The target is a PqqD family protein of the HPr-rel-A system from Nitrosomonadaceae. The site considered here combines a short stretch of strand, several helical segments and loops that carry acidic residues.

Target sequence: MSTHSFWQSNNFQTLLIEDWGDEYTVFQPDSGKTHYLNQMSMHILSFLNQHSASVFDISSHLGEQFEQNSDKEFQQNIQKILYHLDALGLIKKVK

The binder is a nanobody (VHH) of 124 residues, starting as: QVQLQESGGGLVQPGSSLRLSCAASGFYFQGYSMHWVRQAPGKGPEWVSSISGYGLRINYATSVKGRFSISRDNPSKTLYLQMNSLRPEDSAVYYCARAPYGSTVEDLASLDYRGQGTQVTVSS

Structure prediction before any mutation:
């Protein structure tokens, strides 16, 4: 895994997003699928709509946002979320 | 560092109740959906239940629906599973897990397991 990979959202503007208070449904027209995202994963997805970002950038942002140290373990947790969002087609690596 | 510790298991008779607890620390607890997953000897993991960050969405496996109740207490960072009308087939090690996604089960292998689990044995 490269810690230098940059990520961005994939076709964010086409998503239909419903906020259920503590969870989000995300309808992806391209796949016809609906996904359920928690607060952490939705925050990451929204951040990547506005920024092309590495795990380091995302970790620093979330650390400030959620009062969490941006240590190696936290970065690994973020990477796991990124791989999941990538597998769903919601984000992609930047060339 | 992220910690999850399960407790409350035991040896009980069929029809009994147990309440499992999962003490969480080291992360923003209410920002994550939480899951219970169980594993009986010689079987793969089986998803049991999930709850969203503030408890607004709750799901159950059909095998436990109506008998089990998931809840969470965000101030104390504790996840619970109330198990009623226990059956021998509920015997398993029960694990709590943090989801990288929401409360819908996408992939059990992607759930974040940190504890040793708690043994529930229901014997006739």
């Amino acid at each position: 895994m490269s810690t230098h990979s940059f990520w961005q959202s994939n076709n964010f503007q086409t998503l239909l997003i419903e906020d259920w208070g503590d969870e989000y449904t995300v309808f992806q027209p391209d796949s016809g699928k609906t996904h359920y995202l928690n607060q952490m994963s939705m925050h990451i997805l929204s951040f990547l709509n506005q920024h092309s970002a590495s795990v380091f950038d995302i970790s620093s942002h979330l650390g400030e946002q959620f009062e969490q140290n941006s240590d190696k373990e936290f970065q690994q947790n973020i990477q796991k979320i990124l791989y999941h969002l990538d597998a769903l087609g919601l984000i992609k690596k930047v060339k | 560092q992220v910690q999850l510790q399960e407790s409350g298991g035991g040896l009980v008779q069929p029809g009994s109740s147990l309440r499992l607890s999962c003490a969480a620390s080291g992360f923003y607890f209410q920002g994550y959906s939480m899951h219970w997953v169980r594993q009986a000897p010689g079987k793969g993991p089986e998803w049991v239940s999930s709850i969203s960050g503030y408890g607004l969405r709750i799901n159950y496996a059909t095998s436990v629906k109506g008998r089990f109740s998931i809840s969470r207490d965000n101030p104390s960072k504790t996840l619970y599973l109330q198990m009623n009308s226990l059956r021998p087939e509920d015997s398993a090690v029960y694990y709590c897990a943090r989801a990288p996604y929401g409360s819908t089960v996408e992939d059990l292998a992607s759930l974040d397991y940190r504890g040793q689990g708690t043994q529930v044995t229901v014997s006739s």

Every effect on binding described here is predicted by computer, as is every structure; none is measured. Residues are numbered sequentially along each chain, without an antibody numbering scheme. Each variant makes one substitution in the current lead, the best binder so far, and is compared with it. At first this is the starting design, which cannot be placed on the target with confidence.

What happens with lysine in place of Ser52, in the binder's CDR2?

Result: Predicted binding is reduced, and Ser52 stays. A small hydroxyl side chain gives way to a long, positive one, but neither design has a reliable pose, so contacts cannot explain the loss.

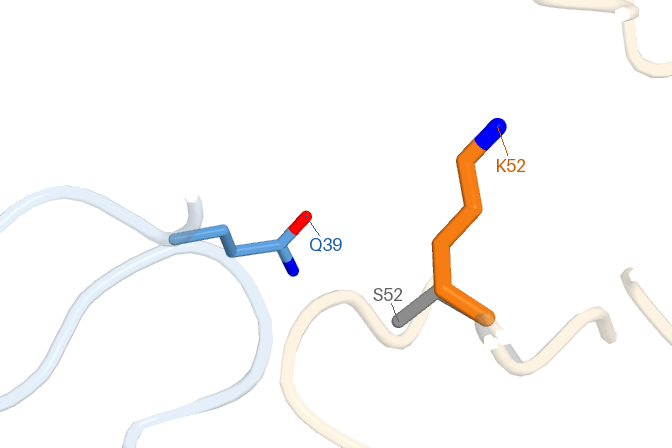
Lysine (orange) in place of Ser52 (gray), with target Gln39 (blue) and the old binder laid onto the new pose. Each close-up shows one of several predicted models, with close polar atoms joined by dashes; the text counts only contacts that most of the models share.

How does glycine in place of Leu56, also in CDR2, fare?

Result: The variant is a poorer predicted binder, so leucine is kept. Glycine removes a hydrophobic side chain and loosens the backbone. Either could matter, though the binder's placement is uncertain before and after.

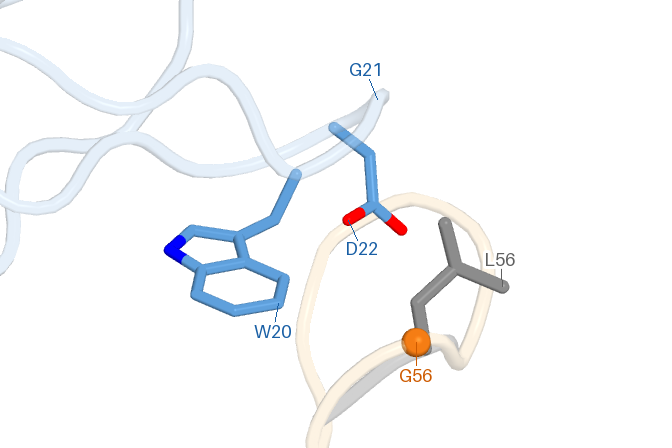
Glycine in place of Leu56, with target Trp20, Gly21 and Asp22.

What does lysine in place of Tyr101 do in CDR3?

Result: It is predicted to destabilize the complex and is dropped. An aromatic ring becomes a flexible, charged chain, with no dependable model of what either touches.

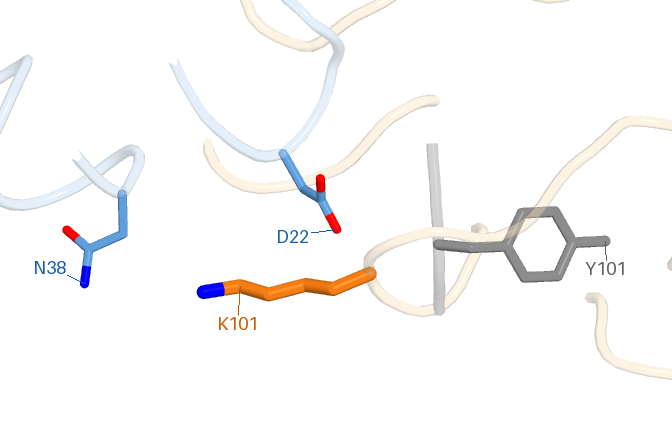
Lysine in place of Tyr101, with target Asp22 and Asn38 and the old binder laid onto the new pose.

What about aspartate in place of Leu111, further along CDR3?

Result: This variant is predicted to bind more weakly, and Leu111 remains. The position may prefer a hydrophobic residue to a charge, but the poses are too uncertain to tell.

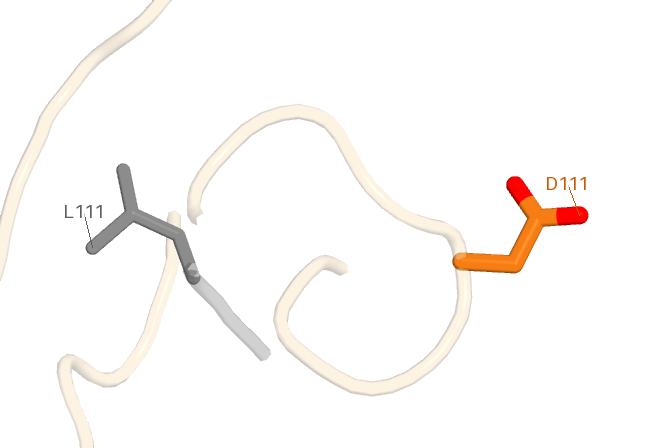
Aspartate in place of Leu111, with the old binder laid onto the new pose and no target residue near enough to draw.

How does tryptophan in place of Arg57 affect the design at CDR2?

Result: It is predicted to bind worse, so arginine stays. The substitution removes a positive charge and adds a bulky ring; without a trustworthy pose, these effects cannot be separated.

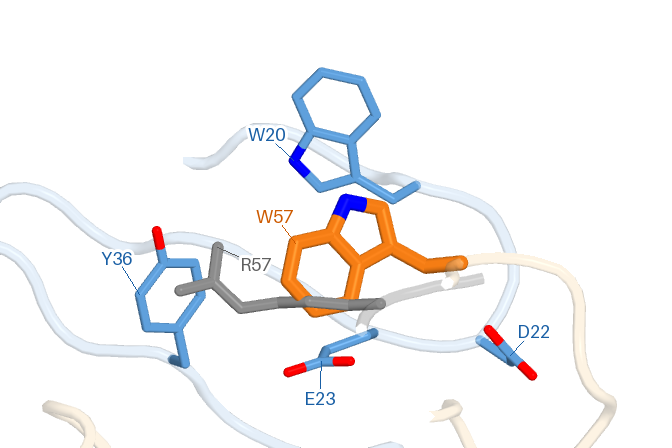
Tryptophan in place of Arg57, with target Trp20, Asp22, Glu23 and Tyr36.

What follows from glutamate in place of Gly31, in CDR1?

Result: Predicted binding is reduced, leaving the starting design as the current lead. Glutamate adds both bulk and negative charge, but the binding geometry remains unresolved and offers no explanation.

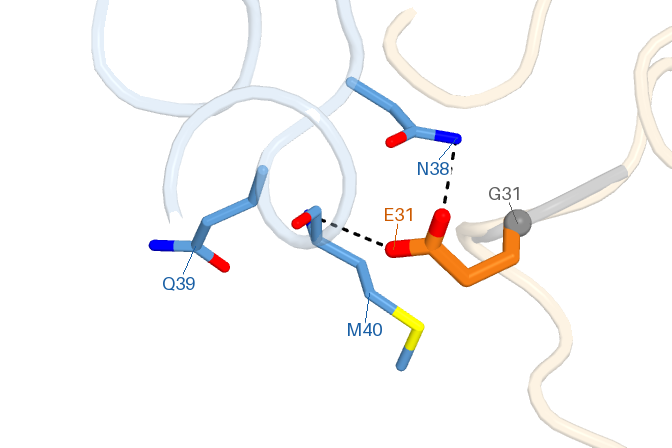
Glutamate in place of Gly31, with target Asn38, Gln39 and Met40 and the old binder laid onto the new pose.

What happens with leucine in place of Pro100, in CDR3?

Result: The variant is a better predicted binder and becomes the current lead. It now adopts a well-defined pose, in which Leu100 makes a backbone hydrogen bond to target Asn38 and rests against the target's helical Asn77 and Lys80. Replacing proline frees the backbone and restores its amide hydrogen, while leucine offers a nonpolar surface suited to the long carbon chain of a lysine. Both features may contribute.

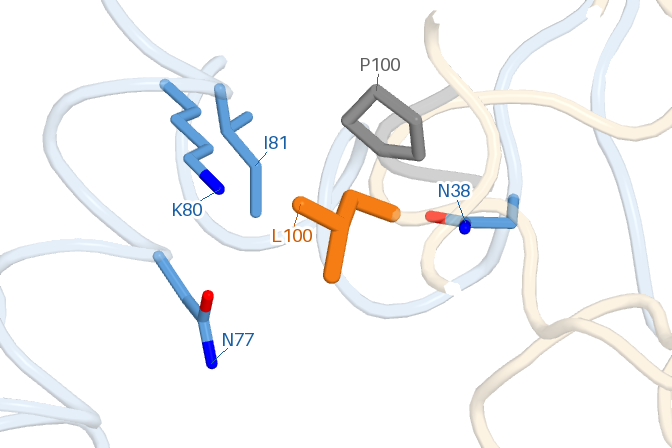
Leucine in place of Pro100, with target Asn38, Asn77, Lys80 and Ile81.

How does arginine in place of Tyr54, in CDR2, compare?

Result: Predicted binding is essentially unchanged, and tyrosine is retained. Both residues lie against target Asp22 and make a backbone hydrogen bond to it. Arginine gives up tyrosine's packing and hydrogen bond with target Gln39, and binder Gln30 loses its backbone bond to that residue too. These links appear dispensable here, or are perhaps offset by a positive charge near an acidic loop.

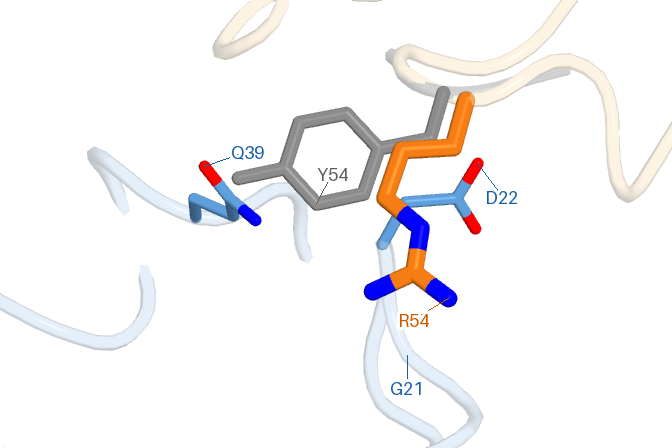
Arginine in place of Tyr54, with target Gly21, Asp22 and Gln39.

What does tyrosine in place of Phe27 do in CDR1?

Result: The variant is predicted to bind about as well, and is not carried forward. Either ring only grazes target Gln68, so the added hydroxyl seems to gain nothing. Binder Tyr54 stops packing against target Gln39, at no evident cost.

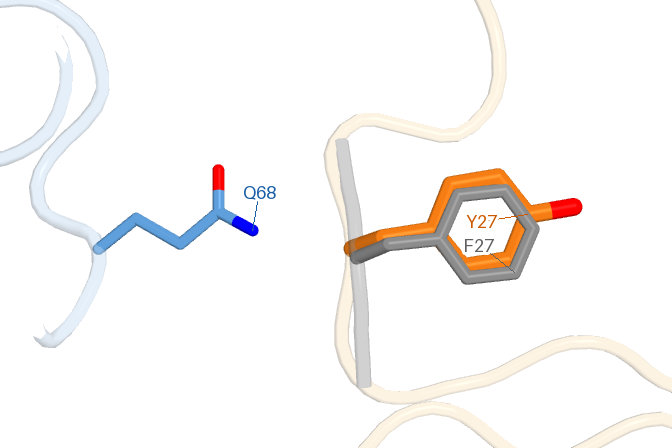
Tyrosine in place of Phe27, with target Gln68.

What about methionine in place of Tyr32, in the same loop?

Result: The substitution is predicted to destabilize the complex, so Tyr32 stays. Its ring sits against target Met40, whereas with methionine the binder can no longer be placed reliably. A flat, rigid ring may give support that a flexible chain cannot.

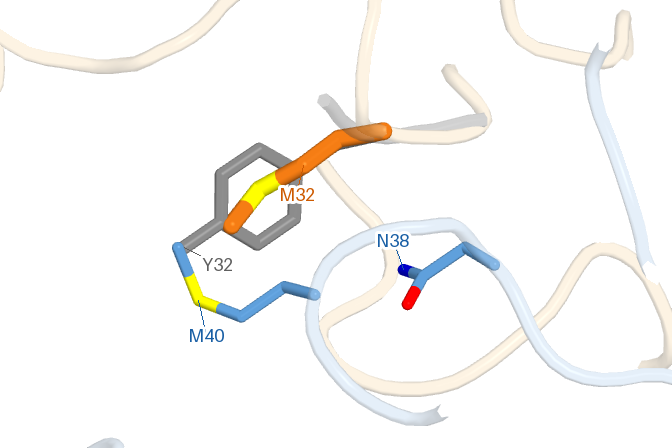
Methionine in place of Tyr32, with target Asn38 and Met40.

How does CDR1 respond to histidine in place of Gly31?

Result: The variant is predicted to bind more weakly and is set aside. Glycine lightly brushes target Asn38, Gln39 and Met40. Histidine reaches target Phe66, but binder Gln30 and Tyr54 both lose their hydrogen bonds to target Gln39. Together with the earlier glutamate, this suggests that a sizeable side chain fits poorly here.

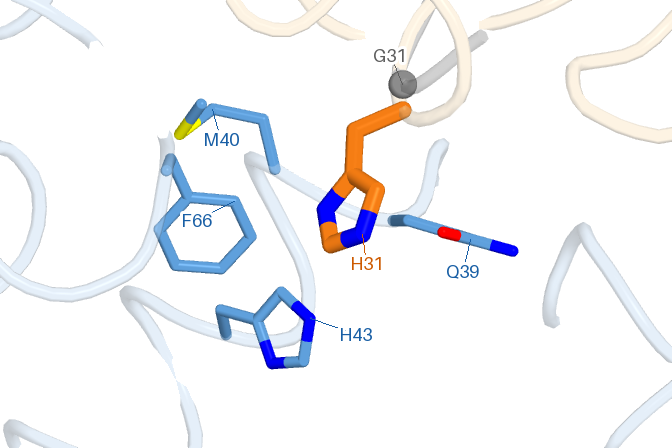
Histidine in place of Gly31, with target Gln39, Met40, His43 and Phe66.

What is the effect of asparagine in place of Leu100, in CDR3?

Result: Predicted binding is sharply reduced, and leucine is kept. The pose that brought Leu100 to target Asn38, Asn77 and Lys80 gives way to an uncertain one. Asparagine is similar in size and also lacks proline's constraints, so leucine's advantage probably depends on its hydrophobic side chain and not merely on a freer backbone.

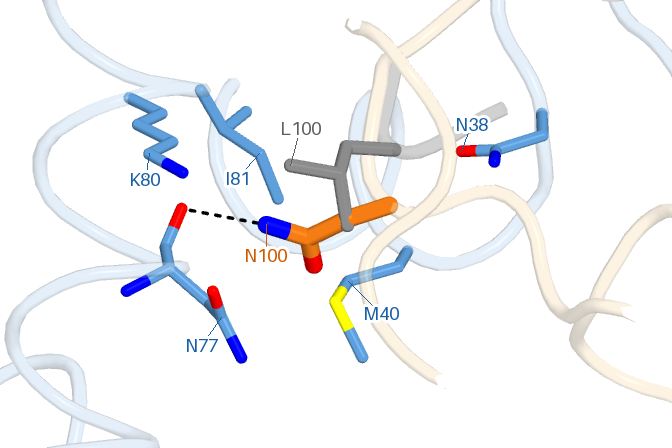
Asparagine in place of Leu100, with target Asn38, Met40, Asn77, Lys80 and Ile81.

How does leucine in place of Gly102, nearby in CDR3, fare?

Result: This variant is predicted to bind more tightly and takes over as the current lead. Glycine only skims target Tyr36, Asn38 and Ser41. Leucine nestles against the target's strand residues Tyr36 and Leu37, along with Glu23 and Asn38. Covering this partly hydrophobic patch apparently outweighs the losses elsewhere: binder Tyr54 no longer packs or hydrogen bonds with target Gln39, and binder Leu56 no longer packs against target Gly21.

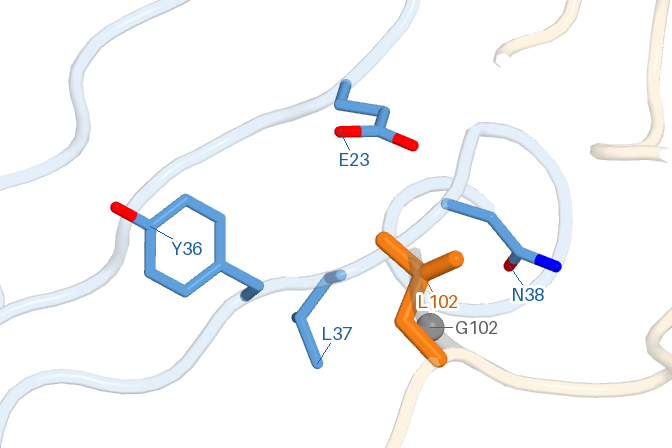
Leucine in place of Gly102, with target Glu23, Tyr36, Leu37 and Asn38.

And what of arginine in place of Leu102?

Result: It is a much poorer predicted binder, so Leu102 stays. Arginine forms a salt bridge with target Glu23 and still lies along Tyr36 and Leu37, but it loses the packing on Asn38, and binder Ser52 ceases to pack against Glu23. A compact hydrophobic side chain seems to fit this spot best, and the salt bridge may not repay the cost of stripping water from the charges.

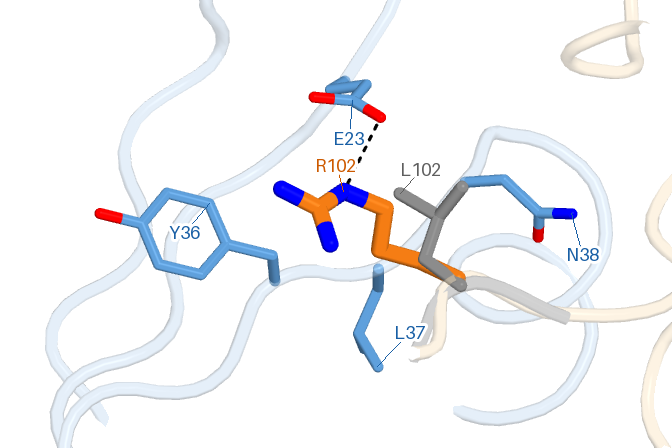
Arginine in place of Leu102, with target Glu23, Tyr36, Leu37 and Asn38.

What happens with lysine in place of Tyr28, in CDR1?

Result: Predicted binding is improved, and Lys28 joins Leu100 and Leu102 in the current lead. Tyrosine simply leans on target Phe66. Lysine lies against both Phe66 and Glu67, and its backbone hydrogen bonds to that of Phe66. Its neighbours also gain: binder Phe27 packs against target Gln68, while binder Tyr32 meets Phe66 and hydrogen bonds to Gln68. Lys28 shows no salt bridge, so the benefit plausibly comes from closer seating of the whole loop.

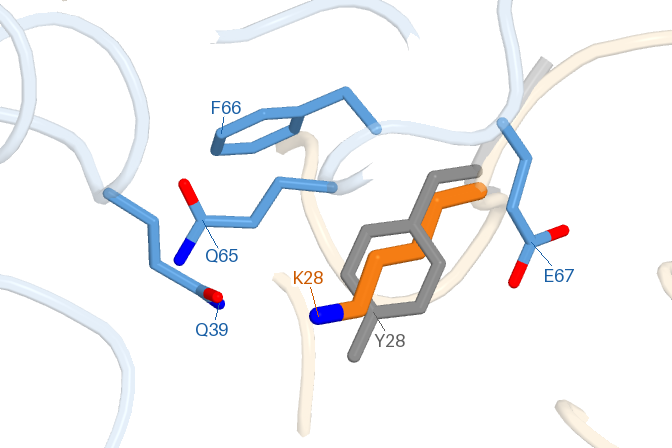
Lysine in place of Tyr28, with target Gln39, Gln65, Phe66 and Glu67.

What does alanine in place of Gly55 do in CDR2?

Result: Predicted binding is about the same, and glycine remains. Both residues make only glancing contact with target Asp22. The methyl group seems tolerated, although binder Tyr54 loses its packing against target Gly21.

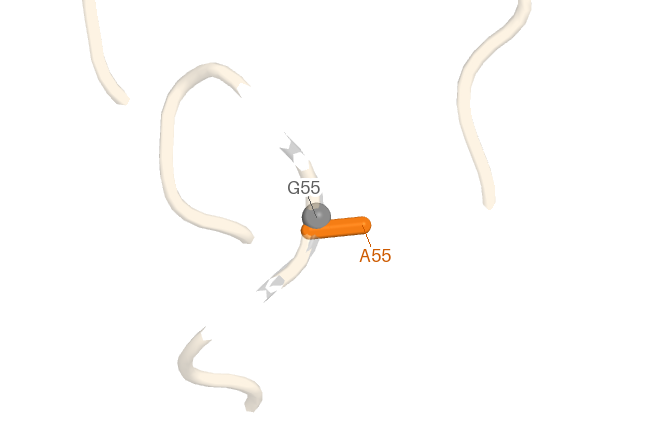
Alanine in place of Gly55, with no target residue near enough to draw.

How does lysine in place of Tyr101 fare in the CDR3 of the current lead?

Result: The variant is predicted to bind far worse and is discarded. Tyr101 rests on the target's helical Ile81 and His84, and with lysine no reliable pose remains. A broad ring probably covers these side chains better than a charged chain can, which agrees with the loss from the same substitution in the starting design.

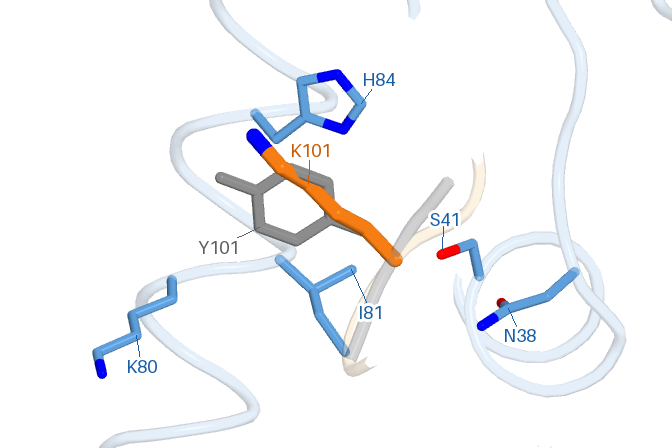
Lysine in place of Tyr101, with target Asn38, Ser41, Lys80, Ile81 and His84.

What follows from tyrosine in place of Gly53, in CDR2?

Result: The substitution is predicted to destabilize the complex greatly, so Gly53 stays. Glycine's backbone hydrogen bond to target Asp22 is exchanged for packing against target Glu23 and Asn38. Over in CDR1, Lys28 loses its backbone bond to target Phe66 and its contact with Glu67, and Gln30 loses its bond to target Gln39. Such distant losses suggest that the ring shifts the entire binder.

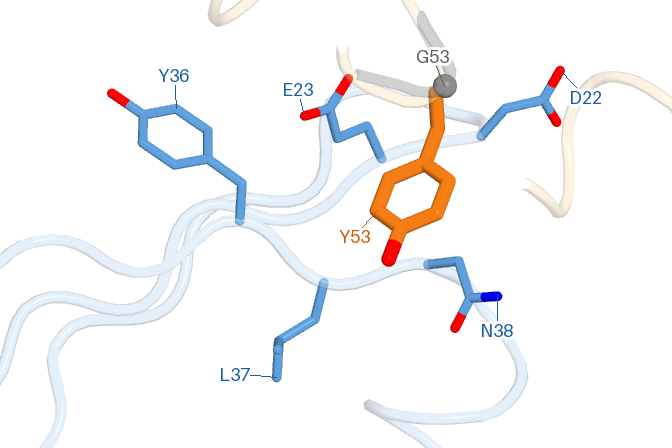
Tyrosine in place of Gly53, with target Asp22, Glu23, Tyr36, Leu37 and Asn38 and the old binder laid onto the new pose.

The best design overall carries lysine in place of Tyr28, leucine in place of Pro100 and leucine in place of Gly102. It is a far better predicted binder than the start, with a confidently modelled interface.

Final sequence: QVQLQESGGGLVQPGSSLRLSCAASGFKFQGYSMHWVRQAPGKGPEWVSSISGYGLRINYATSVKGRFSISRDNPSKTLYLQMNSLRPEDSAVYYCARALYLSTVEDLASLDYRGQGTQVTVSS

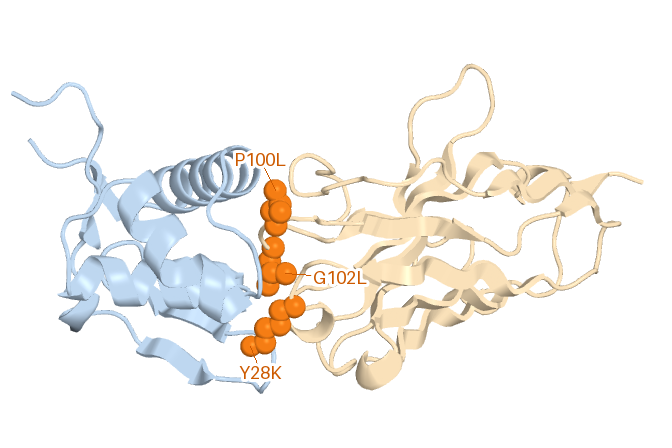
The final complex, with the target pale blue, the binder pale orange and the side chains that differ from the start as orange spheres.

Against this target, the predictions favor a hydrophobic and aromatic stretch in CDR3: Leu100 by target Asn38 and Asn77, Tyr101 on Ile81 and His84, and Leu102 over Tyr36 and Leu37. In CDR1 they favor lysine at position 28, its backbone paired with target Phe66, and tyrosine at position 32, touching target Met40, Phe66 and Gln68.

In the final model, CDR2 holds the target's acidic loop, with Ser52, Gly53 and Tyr54 hydrogen bonding to Asp22, Leu56 packing against it, and Arg57 forming a salt bridge with Glu23. The binder's Arg98 hydrogen bonds to target Gln68, and its framework Lys77 and Arg114 pair with target Glu67 and Glu73, although no variant tests these three positions.

The predictions disfavor bulky replacements for the binder's Gly31 and Gly53, loss of its ring at position 32, and strongly polar or charged side chains at positions 100 to 102. A new contact, even a salt bridge, needs to be weighed against the packing and backbone hydrogen bonds it displaces.